# Design review of a nanobody against beta-hydroxyacyl-ACP dehydratase

The site on this gammaproteobacterial beta-hydroxyacyl-ACP dehydratase posed a problem of mixed chemistry. Its helices, strands and loops set hydrophobic side chains among charged ones and polar backbone groups, so a binder had to cover nonpolar surface without leaving buried polar atoms unpaired. All structures and outcomes here were predicted, and none was measured.

Target sequence: MTVWCKTAEPFANDHPCLAGHFPGNPIVPGTLILDRVIELLEHHLTEFSINEIITAKFMQPLLPEQGFKLRAEVKPGQISFECVVDDQTITAGKLAYIESGSNL

Starting nanobody: EVQLVESGGGVVQPGRSLRLSCAASGFTFRIYVMHWVRQAPGKGLEWIGNIVTSDFIEYNPSLKSLVTISRDDSTNTLYLQMNSLRAEDTAIYYCARSSLRASVTLEDLVESASWGKGTLVTVSS

Folding the sequences together gives this model.
């Protein structure tokens, strides 16, 4: 079943990670983009726990104050996702998850 | 226990290339973010870059043209390739392990990551 999350709120210019990444050229760290993706997916899909990055590709940088659209497709045991800015994919990948309260 | 052991440092002439290795053990290597960080004599820590997957690598822009980070998940080894070395590249080079959710700043890395003991690279004629 396909699940669309939503437009992610931009990272503010004063976000603590930007001062050291990089002075005079602030770019949102790629790992922070992935963390936001996982946060949004777990918030939407409350019976999930994301436990592995199966694949991930960093295609374009995300600038401060840019939001992105998160598109996701949930399949058994995995989630495919892409982050889109202005109709261009900036990051994409697949995540593994486990469901809370599955069998026993 | 988590162990990170850097190797490949030494004395090298300017303009040469050098490949550093970081052997990892005591954890599931492939699910962690790996970093390279260096510290020149009398200076603070300088983040070189990190790697999540072979297609998800991020570099300090000031060093991007000089370095390549790679990992081999089958041998639990992290690599740093450095080219066209200069005297200013003299430093102790550290590898570090972090989880995705804990490694957003250099300060977070210092406080929460597992670190190797470093390998010294000296660029001298």
């Amino acid at each position: 079943m396909t699940v669309w999350c939503k437009t992610a709120e931009p990272f503010a210019n004063d976000h603590p990670c930007l001062a050291g990444h990089f002075p005079g050229n602030p770019i949102v760290p790629g790992t922070l983009i992935l963390d936001r993706v996982i946060e949004l997916l777990e918030h939407h899909l409350t019976e999930f726990s994301i436990n592995e990055i199966i694949t991930a590709k960093f295609m374009q940088p995300l600038l401060p104050e840019q939001g992105f659209k998160l598109r996701a497709e949930v399949k058994p045991g995995q989630i495919s996702f892409e982050c889109v800015v202005d109709d261009q994919t900036i990051t994409a990948g697949k995540l593994a998850y486990i469901e809370s309260g599955s069998n026993l | 226990e988590v162990q990170l052991v850097e190797s490949g440092g030494g004395v090298v002439q300017p303009g040469r290339s050098l490949r550093l290795s970081c052997a990892a053990s005591g954890f599931t290597f492939r699910i962690y973010v790996m970093h390279w960080v260096r510290q020149a004599p009398g200076k603070g820590l300088e983040w070189i870059g990190n790697i999540v997957t072979s297609d998800f690598i991020e570099y300090n822009p000031s060093l991007k043209s000089l370095v390549t980070i790679s990992r081999d998940d089958s041998t639990n080894t992290l690599y740093l390739q450095m080219n066209s070395l200069r005297a200013e590249d003299t430093a102790i080079y550290y590898c570090a392990r972090s989880s995705l959710r804990a490694s957003v700043t250099l300060e977070d890395l210092v406080e929460s990551a597992s670190w190797g003991k470093g390998t010294l690279v000296t660029v001298s004629s």

Numbering runs sequentially along each chain, not by an antibody scheme. At the start, the binder's CDR1 met target Thr31 and Glu52, CDR2 lay against the target strand from Ala56 to Phe58, and CDR3 covered the helix around target Asp35. Each variant was made from, and compared with, the best design so far, called the parent.

1. Valine in place of binder Asp55 was predicted to be very damaging. In the parent, this CDR2 aspartate rested against target Lys57 and shared a backbone hydrogen bond with target Phe58. The variant could not be placed reliably on the target. Valine's branched, nonpolar side chain may have disfavored the loop shape needed for that pairing.

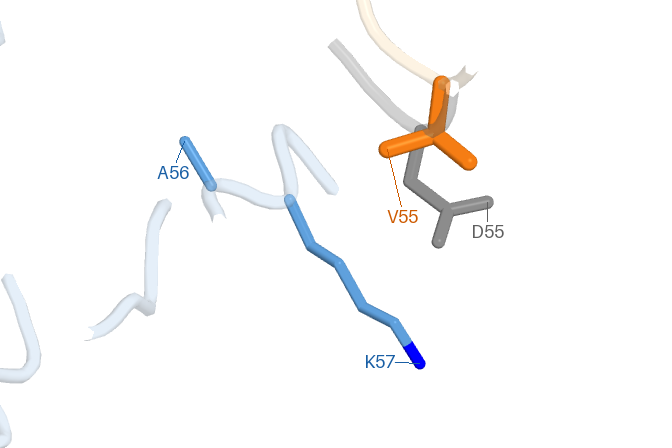
Valine (orange) in place of binder Asp55 (gray), with target Ala56 and Lys57 in blue. Here and below, any dashes link polar atoms that lie close in one sampled model; some don't hold up in repeat predictions, and the text doesn't count them.

2. Glutamine in place of binder Glu58 was predicted to weaken binding greatly. The CDR2 glutamate had touched target Pro29 and hydrogen-bonded to target His21 and the backbone of target Gly30. With glutamine, no dependable binding mode emerged. Since the two are similar in size, this pocket probably needed the carboxylate's charge or its paired acceptor oxygens.

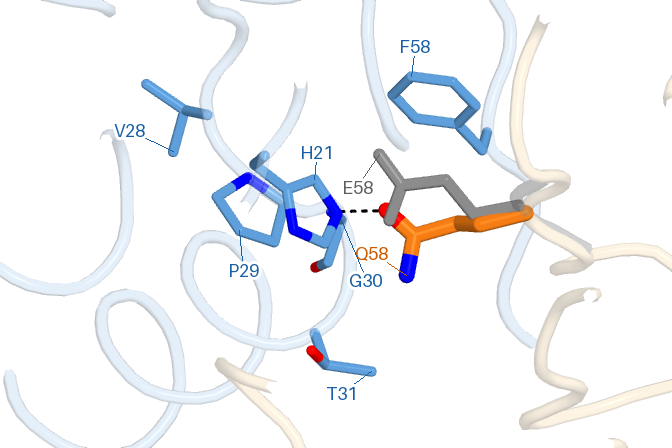
Glutamine in place of binder Glu58, with target His21, Pro29, Gly30 and Phe58.

3. With leucine in place of binder Ile31, the variant was superior by the score and became the parent. Both isomers lay against target Glu52 from CDR1, so the contacts did not explain the gain.

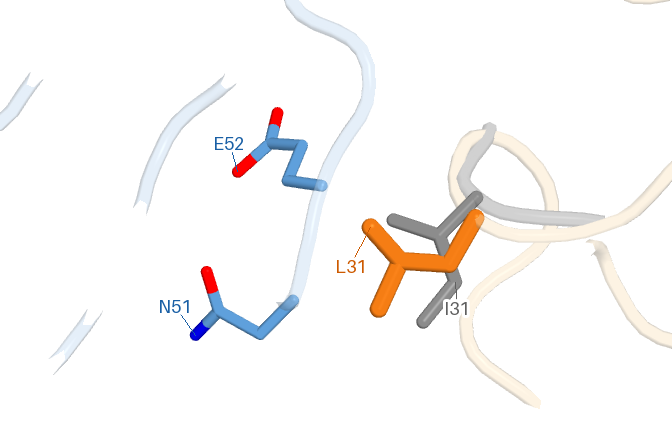
Leucine in place of binder Ile31, with target Asn51 and Glu52.

4. Aspartate in place of binder Ser99, proline in place of Ala102 and leucine in place of Val104 were together predicted to be very harmful. Of these CDR3 residues, only Val104 had made steady contact, with target Pro29 and Thr31 in this parent. The variant's placement was uncertain. A new charge or a stiffer backbone could have distorted the loop, but no single change could be blamed.

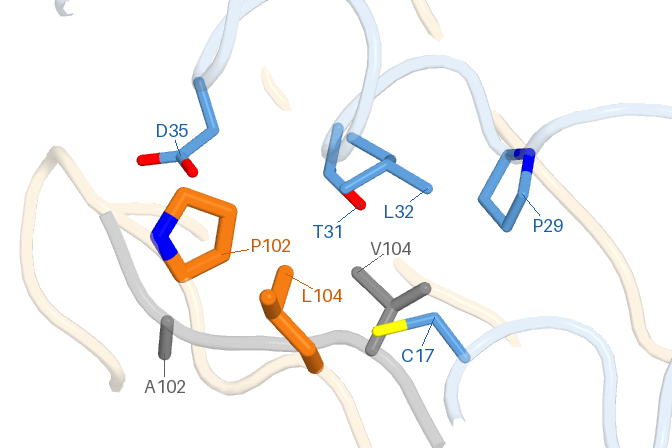
Leucine in place of binder Val104 and proline in place of Ala102, with target Pro29, Thr31 and Asp35.

5. Asparagine in place of binder Asp55 was predicted to diminish binding. It kept both the contact with target Lys57 and the backbone hydrogen bond to target Phe58. Losing the negative charge beside the lysine may have cost some attraction in this parent.

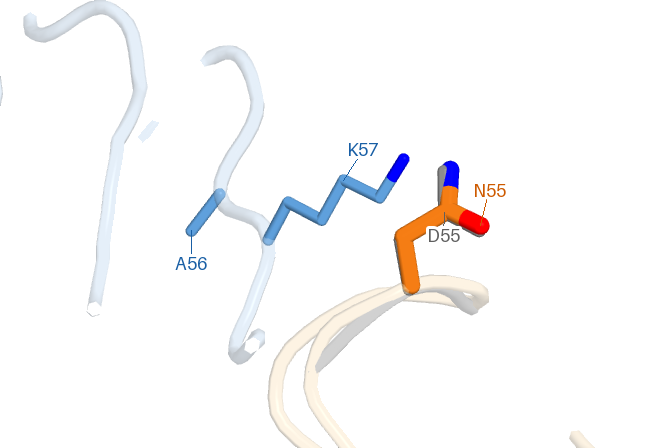
Asparagine in place of binder Asp55, with target Ala56 and Lys57.

6. Leucine in place of binder Val104, this time alone, was inferior by the score. The longer side chain exchanged target Pro29 and Thr31 for target Cys17 and Leu32, while binder Val33 lost its contact with target Thr31. The new packing apparently did not make up for the old.

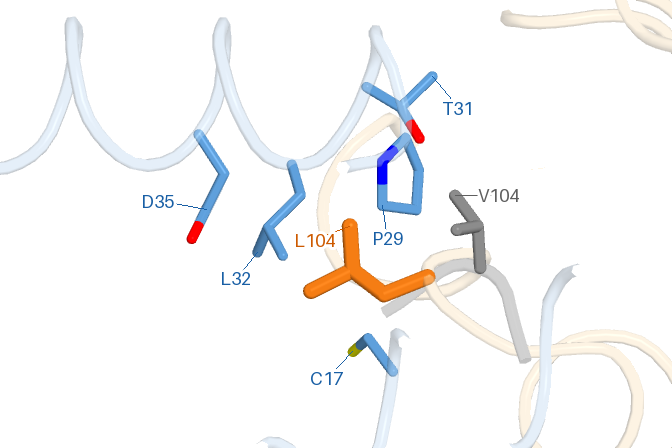
Leucine in place of binder Val104, with target Cys17, Pro29, Thr31 and Leu32.

7. Lysine in place of binder Phe29, glycine in place of Ala102 and leucine in place of Val104 were together predicted to strengthen binding, and all were carried forward. Binder position 29 had no steady contact before or after. Unlike the alanine, Gly102 made a backbone hydrogen bond to target Asp35, and Leu104 again moved to target Cys17 and Leu32. Binder Leu31 gained contacts with target Ile38, Asn51 and Ile53, while binder Phe56 left target Thr91. Because Leu104 alone had been unfavorable, the gain seemed to need at least one of its companions. Glycine's flexibility may have let CDR3 settle against the helix, but that change was never isolated.

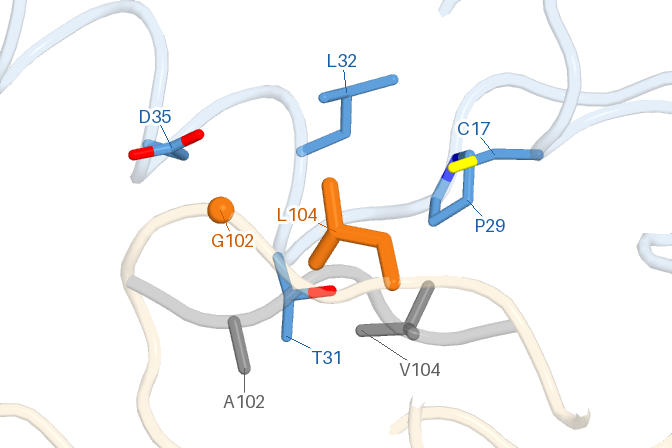
Leucine in place of binder Val104 and glycine in place of Ala102, with target Cys17, Leu32 and Asp35.

8. Valine in place of binder Leu100 was predicted to be tolerated, without advantage, so the parent stayed. The smaller CDR3 side chain still reached target Thr31, Leu34 and Ile53, and binder Thr53 added a contact with target Thr55. Either aliphatic residue seemed sufficient for this largely nonpolar patch.

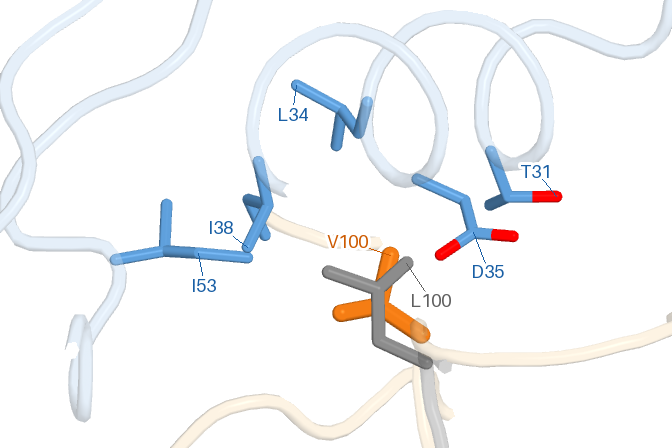
Valine in place of binder Leu100, with target Thr31, Leu34 and Ile53.

9. Phenylalanine in place of binder Leu100 was far inferior by the score. The ring kept leucine's partners and added target Asp35 and Ile38, but binder Glu58 lost its hydrogen bond to target His21. The extra bulk probably shifted the binder, gaining local contact at the expense of a polar anchor elsewhere.

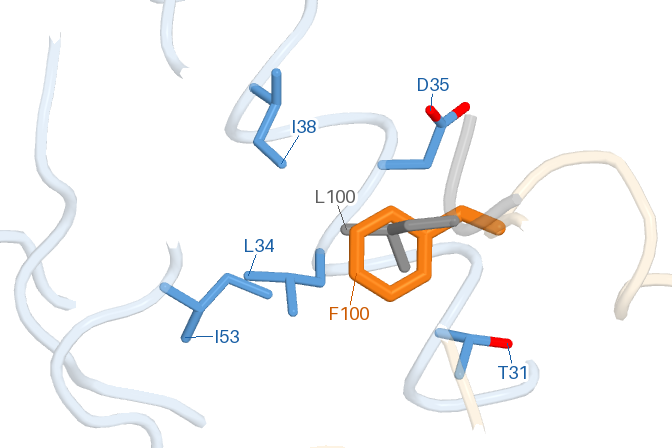
Phenylalanine in place of binder Leu100, with target Thr31, Leu34, Asp35, Ile38 and Ile53.

10. Lysine in place of binder Val33 was predicted to diminish binding sharply. The CDR1 valine had sat against target Thr31, whereas the variant gave no trustworthy complex. A long, charged side chain likely found neither room nor a compensating partner there.

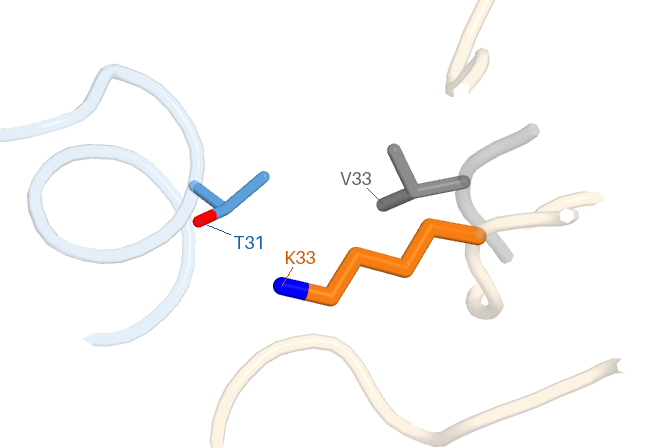
Lysine in place of binder Val33, with target Thr31.

11. Glycine in place of binder Thr53 was predicted to be highly damaging. The CDR2 threonine had leaned on target Ala56 and hydrogen-bonded to its backbone, while glycine only grazed target Ile53. Binder Asp55 slipped from target Lys57 and Phe58 to target Thr55 and Ala56, and binder Glu58 lost its bond to target His21. A new hydrogen bond from binder Ser103 to target Thr31 did not compensate. The threonine appeared to keep CDR2 aligned with the strand.

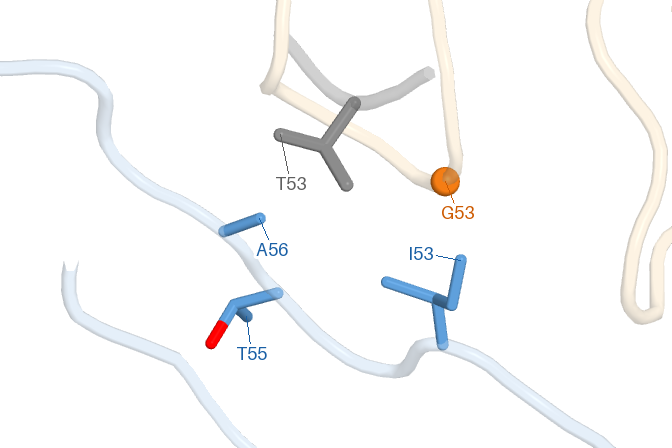
Glycine in place of binder Thr53, with target Ile53, Thr55 and Ala56.

12. Asparagine in place of binder Asp55, repeated on the newer parent, was predicted to be harmless but brought no gain and was not kept. Its contacts with target Lys57 and Phe58 again survived. Binder Thr53, Leu100 and Ser103 gained contacts with target Thr55, Asp35 and Thr31, respectively, while binder Arg101 lost target Ile38 and its salt bridge to target Glu42. Set beside variant 5, this suggested that the value of the aspartate's charge depended on the surrounding design.

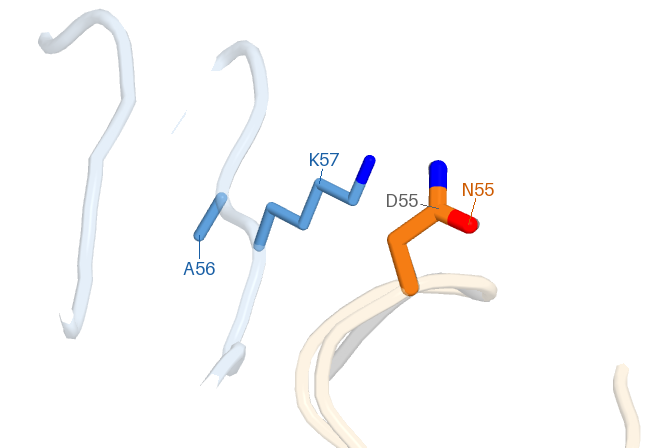
Asparagine in place of binder Asp55, with target Ala56 and Lys57.

13. Tryptophan in place of binder Phe56, isoleucine in place of Glu58 and glutamine in place of Leu100 were jointly predicted to weaken binding severely. Phe56 had nestled among target Gly30, Leu34, Ala56, Lys57 and Phe58. Glu58 had bonded to target His21 and Gly30, and Leu100 had covered target Thr31, Leu34 and Ile53. No convincing arrangement remained. Added bulk, lost hydrogen bonds and misplaced polarity could each have contributed.

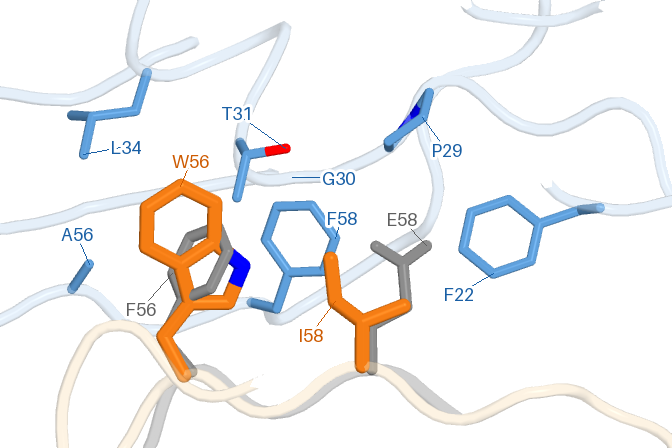
Tryptophan in place of binder Phe56 and isoleucine in place of Glu58, with target Gly30, Leu34, Ala56 and Phe58.

14. Isoleucine in place of binder Leu106 was predicted to be advantageous and was carried forward. Neither residue made lasting contact with the target, so this CDR3 change presumably acted through loop shape. Binder Ser103 gained a hydrogen bond to target Thr31, and binder Thr53 and Leu100 reached target Thr55 and Asp35, respectively. Binder Arg101 let go of target Ile38 and Glu42. The same shifts had brought no gain in variant 12, so they did not fully explain this one.

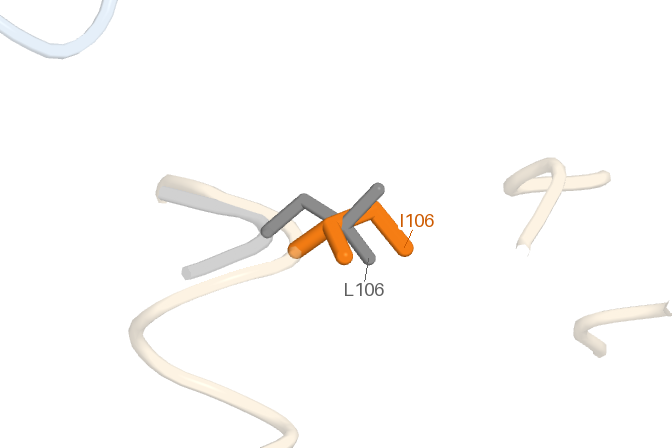
Isoleucine in place of binder Leu106, with no target residue close enough to draw.

15. Proline in place of binder Ser103 was predicted to be very harmful. The serine had touched and hydrogen-bonded to target Thr31, whereas proline found no steady partner. Binder Leu104 also lost target Pro29 and Leu32, and binder Thr105 lost target Cys17. Proline's constrained backbone probably pulled this stretch of CDR3 away.

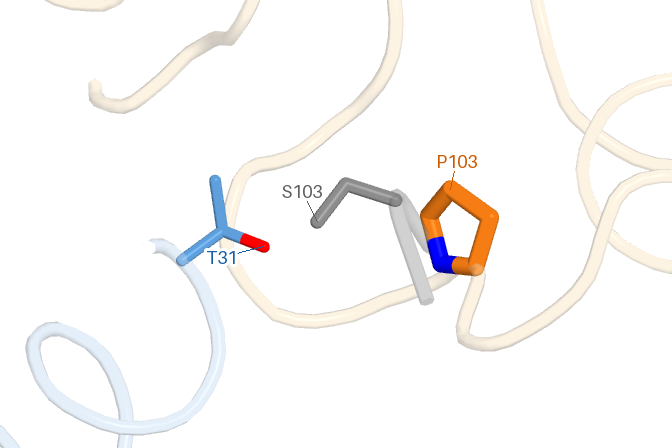
Proline in place of binder Ser103, with target Thr31.

16. With histidine in place of binder Lys29, valine in place of Arg30 and histidine in place of Val33, the variant was far inferior by the score. In the parent's CDR1, Lys29 had no steady contact, Arg30 lay against target Glu52, and Val33 met target Thr31. How the variant would sit was unclear. Crowding at binder position 33 would fit variant 10, although these changes were not separated.

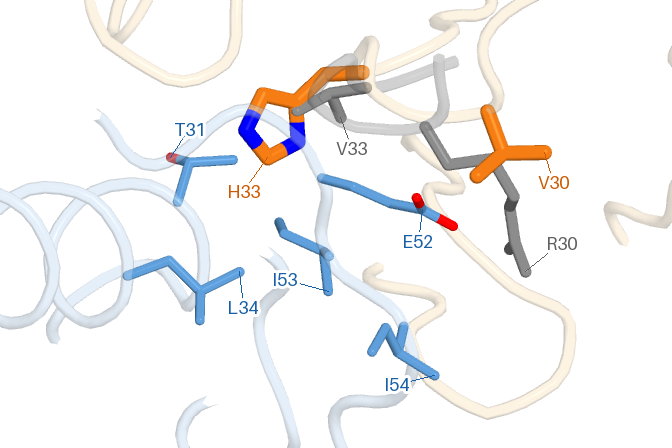
Valine in place of binder Arg30 and histidine in place of Val33, with target Thr31, Leu34 and Glu52.

17. Proline in place of binder Ile57 was predicted to diminish binding greatly. The isoleucine had only brushed target Phe58, and proline made no steady contact. Yet binder Thr53 lost its packing and hydrogen bond with target Ala56, and framework Trp47 left target Phe22, although binder Glu58 gained target Pro29. The damage likely came from a distorted CDR2 backbone.

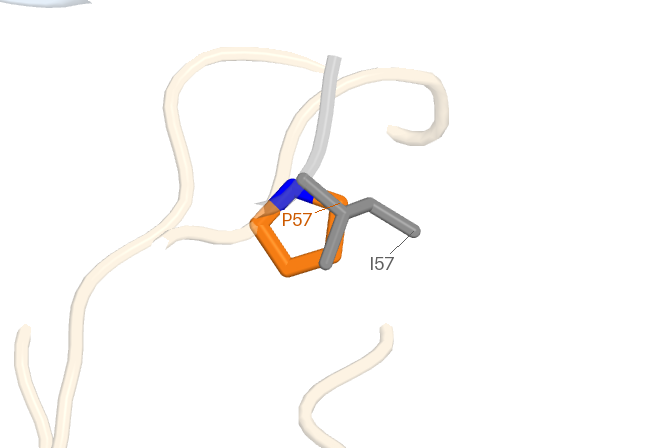
Proline in place of binder Ile57, with no target residue close enough to draw.

The best design was variant 14, which carried Lys29, Leu31, Gly102, Leu104 and Ile106. It was far superior to the start by the score, and its interface was predicted with confidence.

Final nanobody: EVQLVESGGGVVQPGRSLRLSCAASGFTKRLYVMHWVRQAPGKGLEWIGNIVTSDFIEYNPSLKSLVTISRDDSTNTLYLQMNSLRAEDTAIYYCARSSLRGSLTIEDLVESASWGKGTLVTVSS

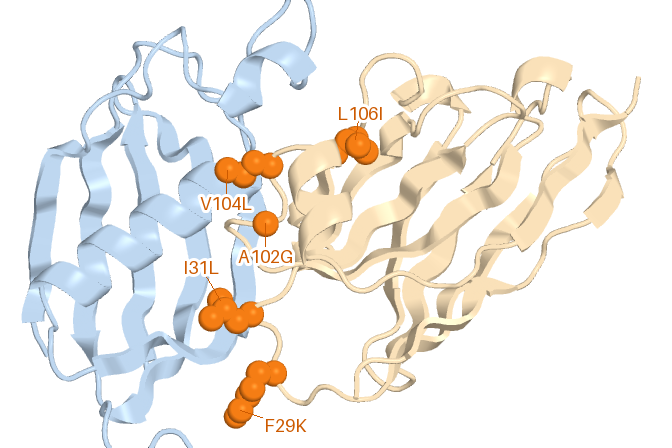
The final complex, with the target pale blue, the binder pale orange and side chains that differ from the start as orange spheres.

The predictions favored a binder whose CDR2 met the target's backbone with polar groups. That meant threonine at 53 for target Ala56, aspartate at 55 (or, in one parent, asparagine) beside target Lys57 and Phe58, and glutamate at 58 for target His21 and Gly30. Binder Phe56 supplied aromatic packing between them, though it was never changed alone.

Around the helix, they favored modest aliphatic side chains on the binder: leucine at 31, valine at 33, and leucine or valine at 100. Binder Arg101 paired with target Asp35, and binder Ser103 with target Thr31. Leucine at 104 was favored only alongside Lys29 and Gly102, and isoleucine at 106 seemed to help indirectly. The binder changes predicted to be most harmful on their own, and so best avoided, were lysine at 33, glycine at 53, valine at 55, glutamine at 58, phenylalanine at 100, and proline at 57 or 103.